# A two-helix minibinder for an anti-sigma factor antagonist

The starting design is a 64-residue minibinder that lays two helices against its target, an anti-sigma factor antagonist from Micrococcales. Every structure and effect described here is a prediction, with no binding measurements behind it.

Target sequence: MDGLTISSESRGASTLVRVGGEVDAYTAPMLRERLDAEISAGHTHLVVGLEEVSFMDSSGLSVLVGGLAAARSRNGSLSLAGPDERILRVLTITGLTDVFEIFPSVGAACEAADGVTSQVS

Starting design: SDKDEKIIWAFIRLINIYAKEIIEEARKAIESGFPEKILEKIKKLAKELDRTIKDLEDFIKSQQ

The binder's first helix rests Ile7, Phe11 and Leu14 on a target helix, covering a largely nonpolar strip formed by Leu61, Val65, Gly66, Leu68 and Ala69. At one end, binder Asp4 forms a salt bridge with target Arg72. At the other, binder Tyr18 and Glu21 hydrogen-bond to target Ser58. The second helix runs alongside, reaching target Tyr26, Arg32 and Ser73.

Each round mutates the template, meaning the best design so far, and is compared with it. Mutations always refer to the binder.

## Round 1

F59L shrinks a second-helix phenylalanine that rests on target Ala69. Predicted affinity is essentially unchanged, and the template stays.

Leu59 finds no steady partner, and the hydrogen bonds from binder Tyr18 to target Ser59 and from binder Ser62 to target Ser73 disappear. The ring's contact appears dispensable here.

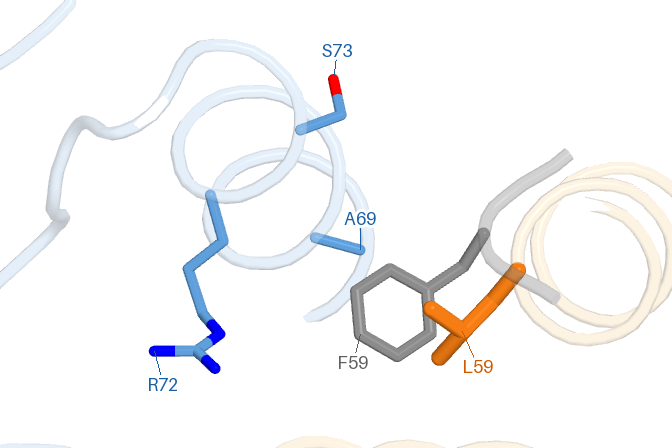
F59L beside target Ala69, Arg72 and Ser73, with the old side chain gray, the new one orange and target residues blue. Here and below, any dashes link polar atoms that lie close in one sampled model; the text counts only contacts that most of the models share.

## Round 2

K3F/I7Y/E48A/F59L alters both helices. Lys3 lies against target Arg72 and hydrogen-bonds to the backbone of target Val99. Ile7, Glu48 and Phe59 meet target Leu68, Arg32 and Ala69, respectively. The predicted effect is strongly negative, so the template is kept.

The variant cannot be placed on the target with confidence. New rings on neighboring helical turns may crowd the interface, but no individual mutation can be blamed.

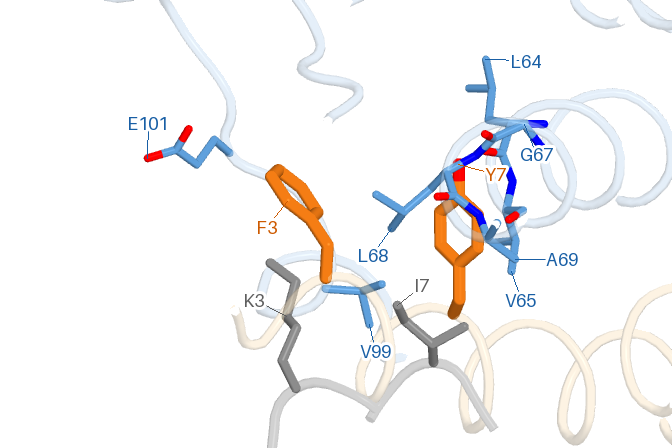
I7Y and K3F, laid onto the template's pose, near target Val65, Leu68, Ala69 and Val99.

## Round 3

K3L/R51D replaces two positive residues that sit beside target arginines: Lys3 by Arg72, and Arg51 by Arg32. Arg51 also forms a salt bridge with target Asp36. The modelled interaction gets stronger, and this variant becomes the template.

Leu3 still leans on target Arg72, while Asp51 only grazes target Arg32. Binder Lys6 and Ile7 now reach target Val99, and binder Glu48 trades target Arg32 for Ser59. Relief of like-charge repulsion is a plausible reason, though the two contributions cannot be separated.

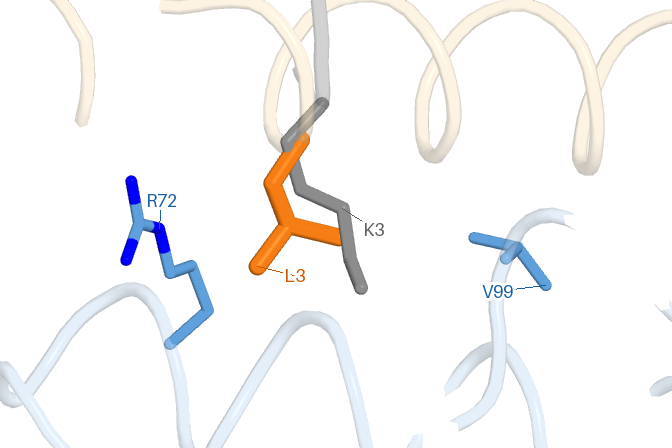
K3L with target Arg72 and Val99.

## Round 4

F11W enlarges the first-helix ring covering target Val65, Gly66 and Ala69. Predicted affinity decreases sharply, and Phe11 stays.

Trp11 touches the same residues, but binder Ile7 loses target Ala69 and Arg72. The larger ring may prop the helix away from this shallow surface.

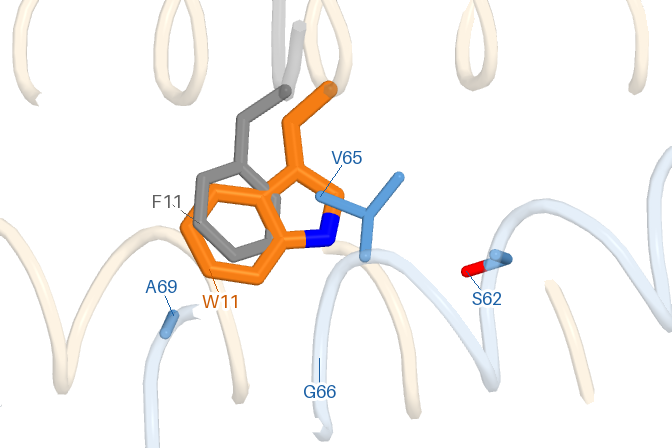
F11W over target Ser62, Val65, Gly66 and Ala69.

## Round 5

In E5R/R13L/E48A/I53E, Arg13 starts against target Gly95, Glu48 hydrogen-bonds to target Ser59, and Glu5 and Ile53 have no steady target partners. The predicted effect is negative, leaving the template in place.

Leu13 and Ala48 merely brush target Thr94 and Ser59, respectively, and positions 5 and 53 still make no lasting contact. Binder Lys6 and Ile7 let go of target Val99. Looser packing may be responsible, or the new charges may disturb the binder itself.

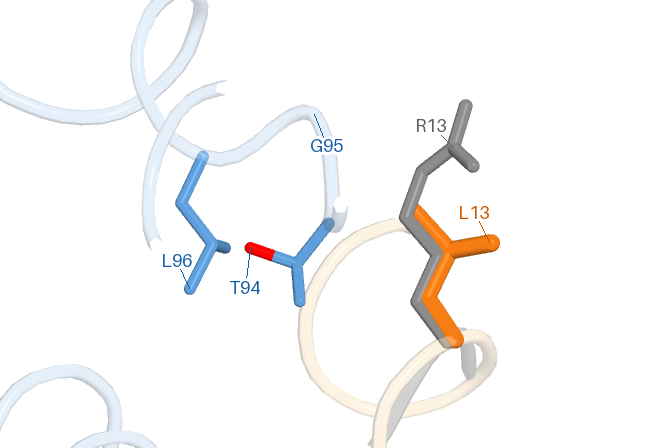
R13L near target Thr94, Gly95 and Leu96.

## Round 6

E21Y/D55Q removes two acids: Glu21 hydrogen-bonds to target Ser58, and Asp55 pairs with target Arg32 in this template. The modelled interaction gets weaker, and neither mutation is kept.

Tyr21 hardly reaches target Ser58. Gln55 hydrogen-bonds to target Arg32, but a neutral amide lacks the charge attraction of a carboxylate. That could explain the loss, although the tyrosine may contribute.

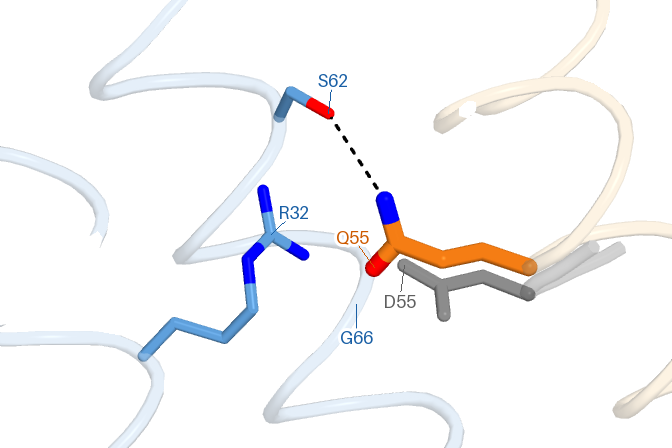
D55Q with target Arg32, Ser62 and Gly66.

## Round 7

L3M/D55T changes the leucine lying on target Arg72 and the aspartate paired with target Arg32. Predicted affinity decreases by a wide margin, so the template holds.

Met3 keeps target Arg72 and adds Val99. Thr55 sits against target Gly66, with no salt bridge, and binder Phe59 and Ser62 lose their packing on target Arg72 and Ser73. Suspicion falls on the missing charge at position 55, though this pair does not isolate it.

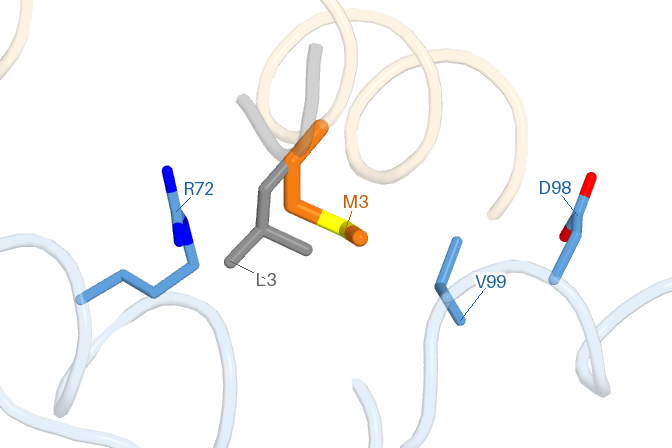
L3M near target Arg72, Asp98 and Val99.

## Round 8

L3D/D4W/D55T/F59I centers on target Arg72, which Leu3 and Phe59 touch and Asp4 pairs with. It also replaces Asp55, a partner of target Arg32. The modelled interaction gets much weaker, and the variant is set aside.

Asp3 takes over the bridge to target Arg72, Trp4 spreads across target Ala69, Arg72 and Ser73, and Ile59 retains only target Ala69. Thr55 has no steady partner, although binder Glu48 now pairs with target Arg32. These replacement bridges apparently cannot make up for the original arrangement.

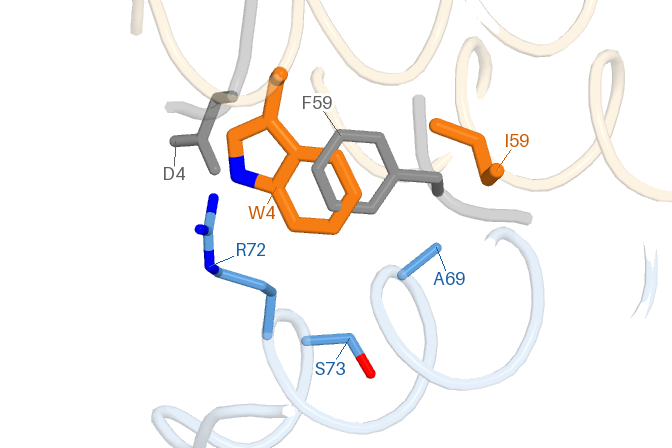
D4W and F59I around target Ala69, Arg72 and Ser73.

## Round 9

Y18H shortens a first-helix residue that lies on target Ser58 and Ser62 and hydrogen-bonds to the Ser58 backbone. Predicted affinity increases, and His18 enters the template.

The histidine stays against target Ser58 and hydrogen-bonds to target Ser62. Elsewhere, binder Arg13 gains a hydrogen bond to the backbone of target Thr94, and binder Asp51 settles against target Arg32. This single mutation suggests that a compact polar ring fits among the serines better than a long one.

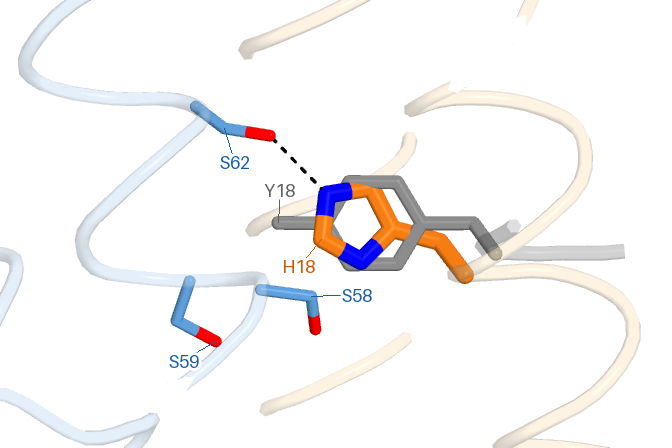
Y18H among target Ser58, Ser59 and Ser62.

## Round 10

D4N/F11L/R13E/F59G touches several regions. Asp4 pairs with target Arg72, Phe11 covers target Val65, Gly66 and Ala69, Arg13 hydrogen-bonds to the target backbone at Thr94 and Gly95, and Phe59 rests on target Ala69. The predicted effect is negative, and the template is unchanged.

Asn4 offers target Arg72 only a hydrogen bond, Leu11 keeps just target Val65, and Glu13 and Gly59 lose steady contact. The lost polar interactions may matter, as may glycine's tendency to destabilize helices.

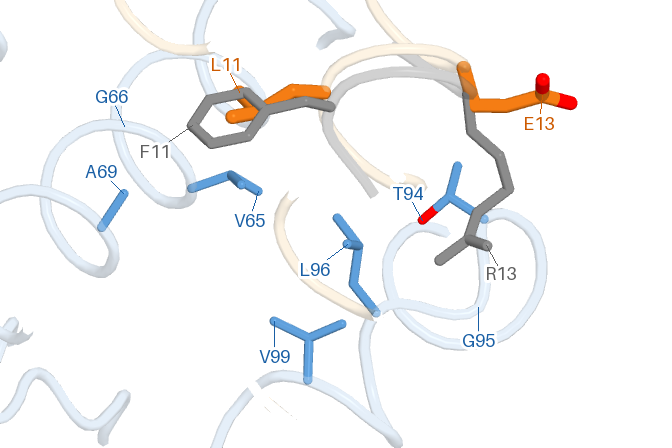
F11L and R13E near target Val65, Gly66, Ala69, Thr94 and Gly95.

## Round 11

In L3K/F11L/H18L/K41N, Leu3 starts on target Arg72 and Val99, Phe11 on the target's Val65 patch, and His18 on target Ser58 and Ser62. Lys41 just skims target Tyr26. The modelled interaction is about as strong as before, so the template stays.

Lys3, Leu11 and Leu18 retain only target Arg72, Val65 and Ser58, respectively. Asn41 lies against target Tyr26 and hydrogen-bonds to it, and binder Ile7 regains target Ala69. Gains and losses may be cancelling.

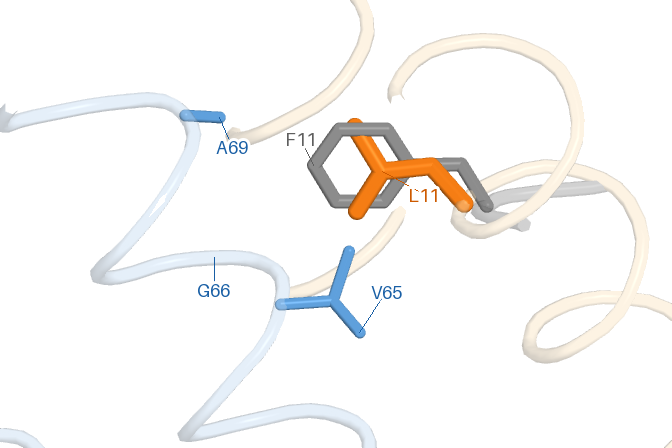
F11L beside target Val65, Gly66 and Ala69.

## Round 12

L14S/H18R/K44L/D51E includes Leu14, which nestles among target Leu61, Ser62 and Val65. His18 hydrogen-bonds to target Ser62, Lys44 lies on target Tyr26, and Asp51 now pairs with target Arg32. Predicted affinity decreases steeply, and nothing is carried forward.

Ser14 hydrogen-bonds to target Ser62, and Arg18 to target Ser58 and Ser59. Leu44 stays on target Tyr26, while Glu51 touches target Arg32 without a salt bridge. The new hydrogen bonds probably cannot repay the lost nonpolar packing and charge pairing.

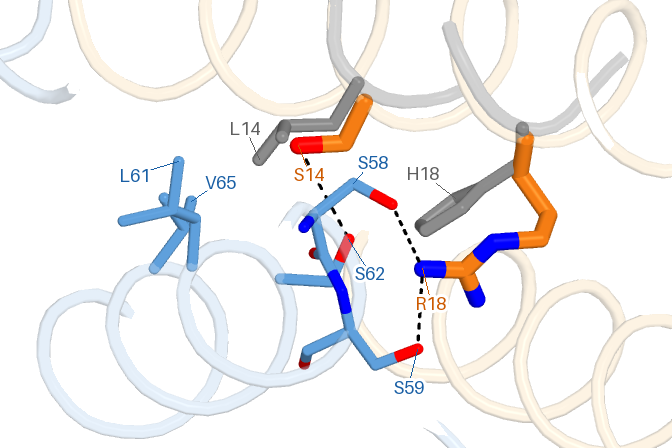
H18R and L14S with target Ser58, Ser59, Leu61, Ser62 and Val65.

## Round 13

F11L/E40N/K41L/E48A trims the ring over target Val65, Gly66 and Ala69 and removes three second-helix charges. Glu40 and Lys41 are only faintly in touch with target Tyr26, while Glu48 pairs with target Arg32 and lies on target Ser59 and Ser62. The predicted effect is positive, making this the new template.

Leu11 rests on target Val65, and the backbone of Leu41 hydrogen-bonds to target Tyr26. Asn40 and Ala48 make only glancing contact. Binder Ile7, His18 and Lys44 gain packing on target Ala69, Ser62 and Ala25, respectively. Smaller side chains may let the helices seat better, but the credit belongs to the combination.

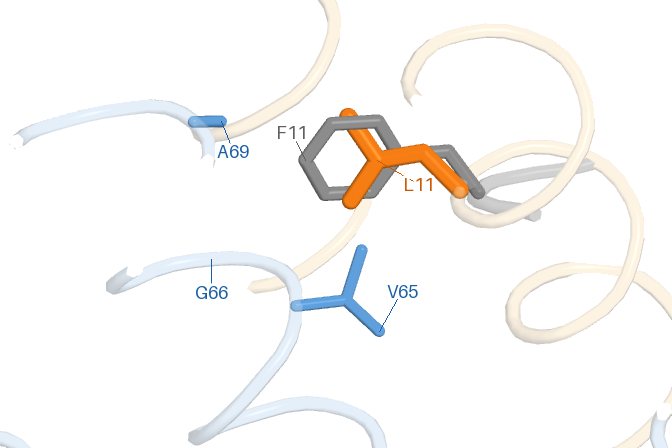
F11L against target Val65, Gly66 and Ala69.

## Round 14

L11K puts a charged side chain in place of the leucine on target Val65. The modelled interaction gets far weaker, and Leu11 is retained.

Lys11 still touches target Val65, but binder Ile7 and His18 lose their packing on target Ala69 and Ser62. The likely cost is drawing a charge out of water onto a nonpolar surface with no acidic partner.

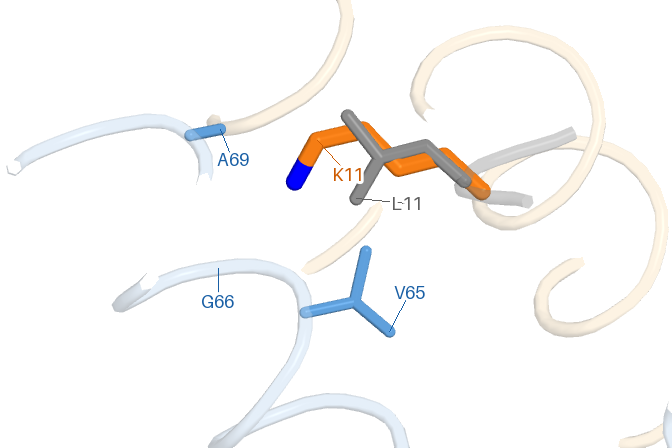
L11K facing target Val65, Gly66 and Ala69.

## Round 15

E21K reverses the charge of the residue that hydrogen-bonds to target Ser58. The predicted effect is roughly neutral, and Glu21 stays.

Lys21 makes no lasting contact. This peripheral hydrogen bond seems to be worth little, perhaps because water readily replaces it.

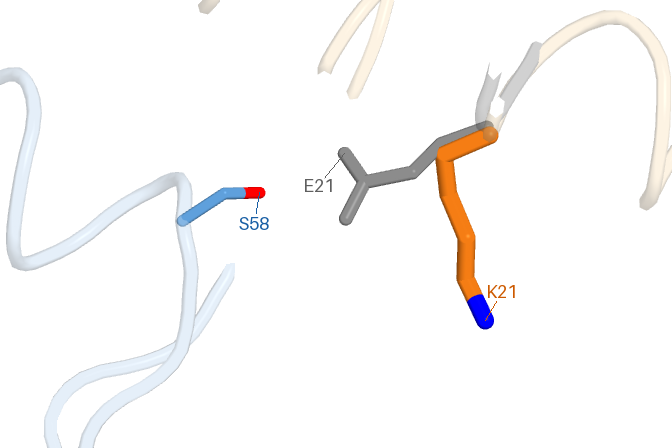
E21K near target Ser58.

## Round 16

L3E/D4S/I7Y/R13Q reworks the first helix. Leu3 and Asp4 engage target Arg72, Ile7 lies on target Leu68, Ala69 and Arg72, and Arg13 hydrogen-bonds to the backbone of target Thr94. Predicted affinity decreases greatly, so the template stands.

No reliable bound arrangement emerges. Round 2 ended the same way and also contained I7Y, which hints that tyrosine is too bulky here, though it is never tested alone.

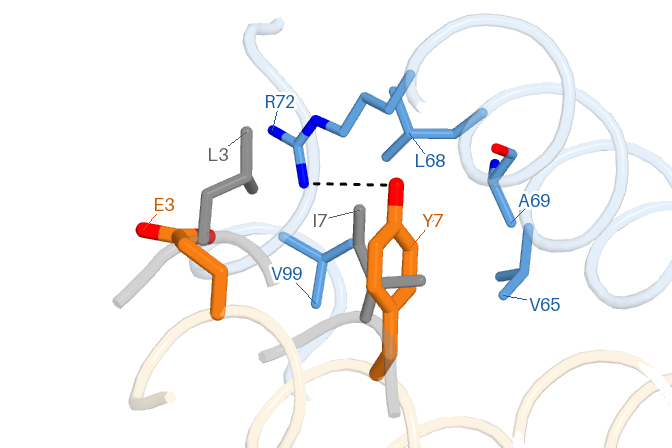
I7Y and L3E near target Val65, Leu68, Ala69, Arg72 and Val99.

## Round 17

L3I swaps the leucine on target Arg72 for its isomer. Predicted affinity barely moves, and Leu3 remains.

Ile3 turns to target Val99 instead, which binder Ala10 also reaches. Either neighbor seems an adequate resting place for this side chain.

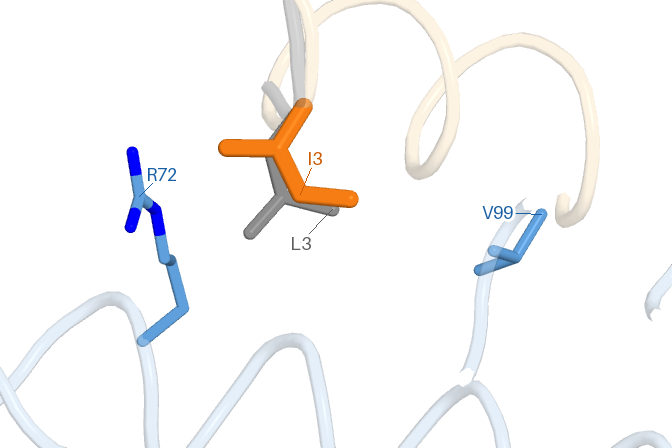
L3I with target Arg72 and Val99.

## Round 18

L3M replaces the same leucine on target Arg72 with a more flexible chain. The modelled interaction shows no real change, and the template is kept.

Met3 preserves the contact. Its neutrality here, albeit in a later template, points to D55T as the likelier cause of the loss in round 7.

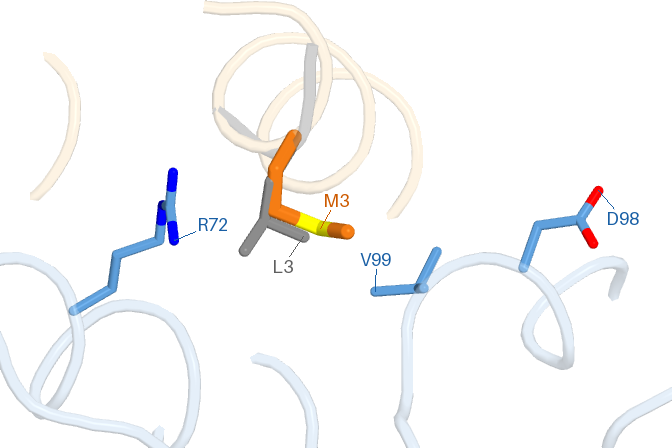
L3M beside target Arg72, Asp98 and Val99.

## What this target wants

The best design comes from round 13 and carries K3L/F11L/Y18H/E40N/K41L/E48A/R51D. Its interface is confidently modelled, and its predicted affinity is far above that of the starting design.

Final design: SDLDEKIIWALIRLINIHAKEIIEEARKAIESGFPEKILNLIKKLAKALDDTIKDLEDFIKSQQ

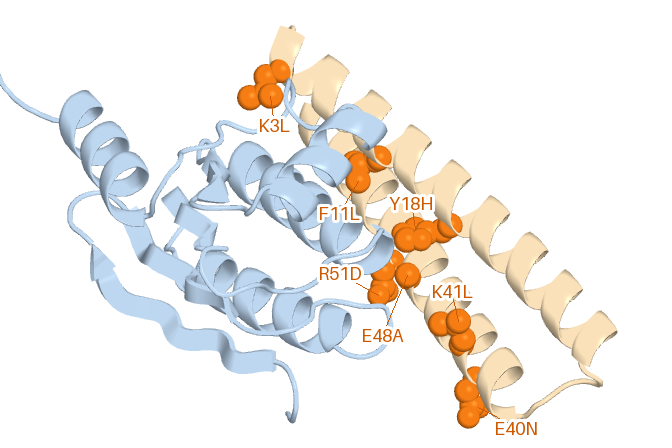
The final complex, with the target pale blue, the binder pale orange and side chains that differ from the start as orange spheres.

The predictions favor moderately sized nonpolar side chains at binder positions 7, 11 and 14, covering the target strip from Leu61 to Ala69. Leucine or phenylalanine serves at position 11, whereas tryptophan and lysine are strongly disfavored. Tyrosine at 7 and serine at 14 also look risky, on evidence from combined mutations.

Around that core, the predictions prefer histidine to tyrosine at binder position 18, beside target Ser58 and Ser62. They favor acids facing the target's arginines: binder Asp4 for Arg72, and binder Asp51 and Asp55 for Arg32. Every variant lacking Asp4 or Asp55 fares worse, although each carries other mutations too. Binder Arg13, by the backbone of target Thr94, looks worth keeping on similar evidence.

The edges are more forgiving in the models. Binder position 3 accepts leucine, isoleucine or methionine, position 21 tolerates lysine, and position 59 tolerates leucine in the starting design. The main things to avoid are extra bulk or charge on the nonpolar strip and the loss of the acids that meet the target's arginines.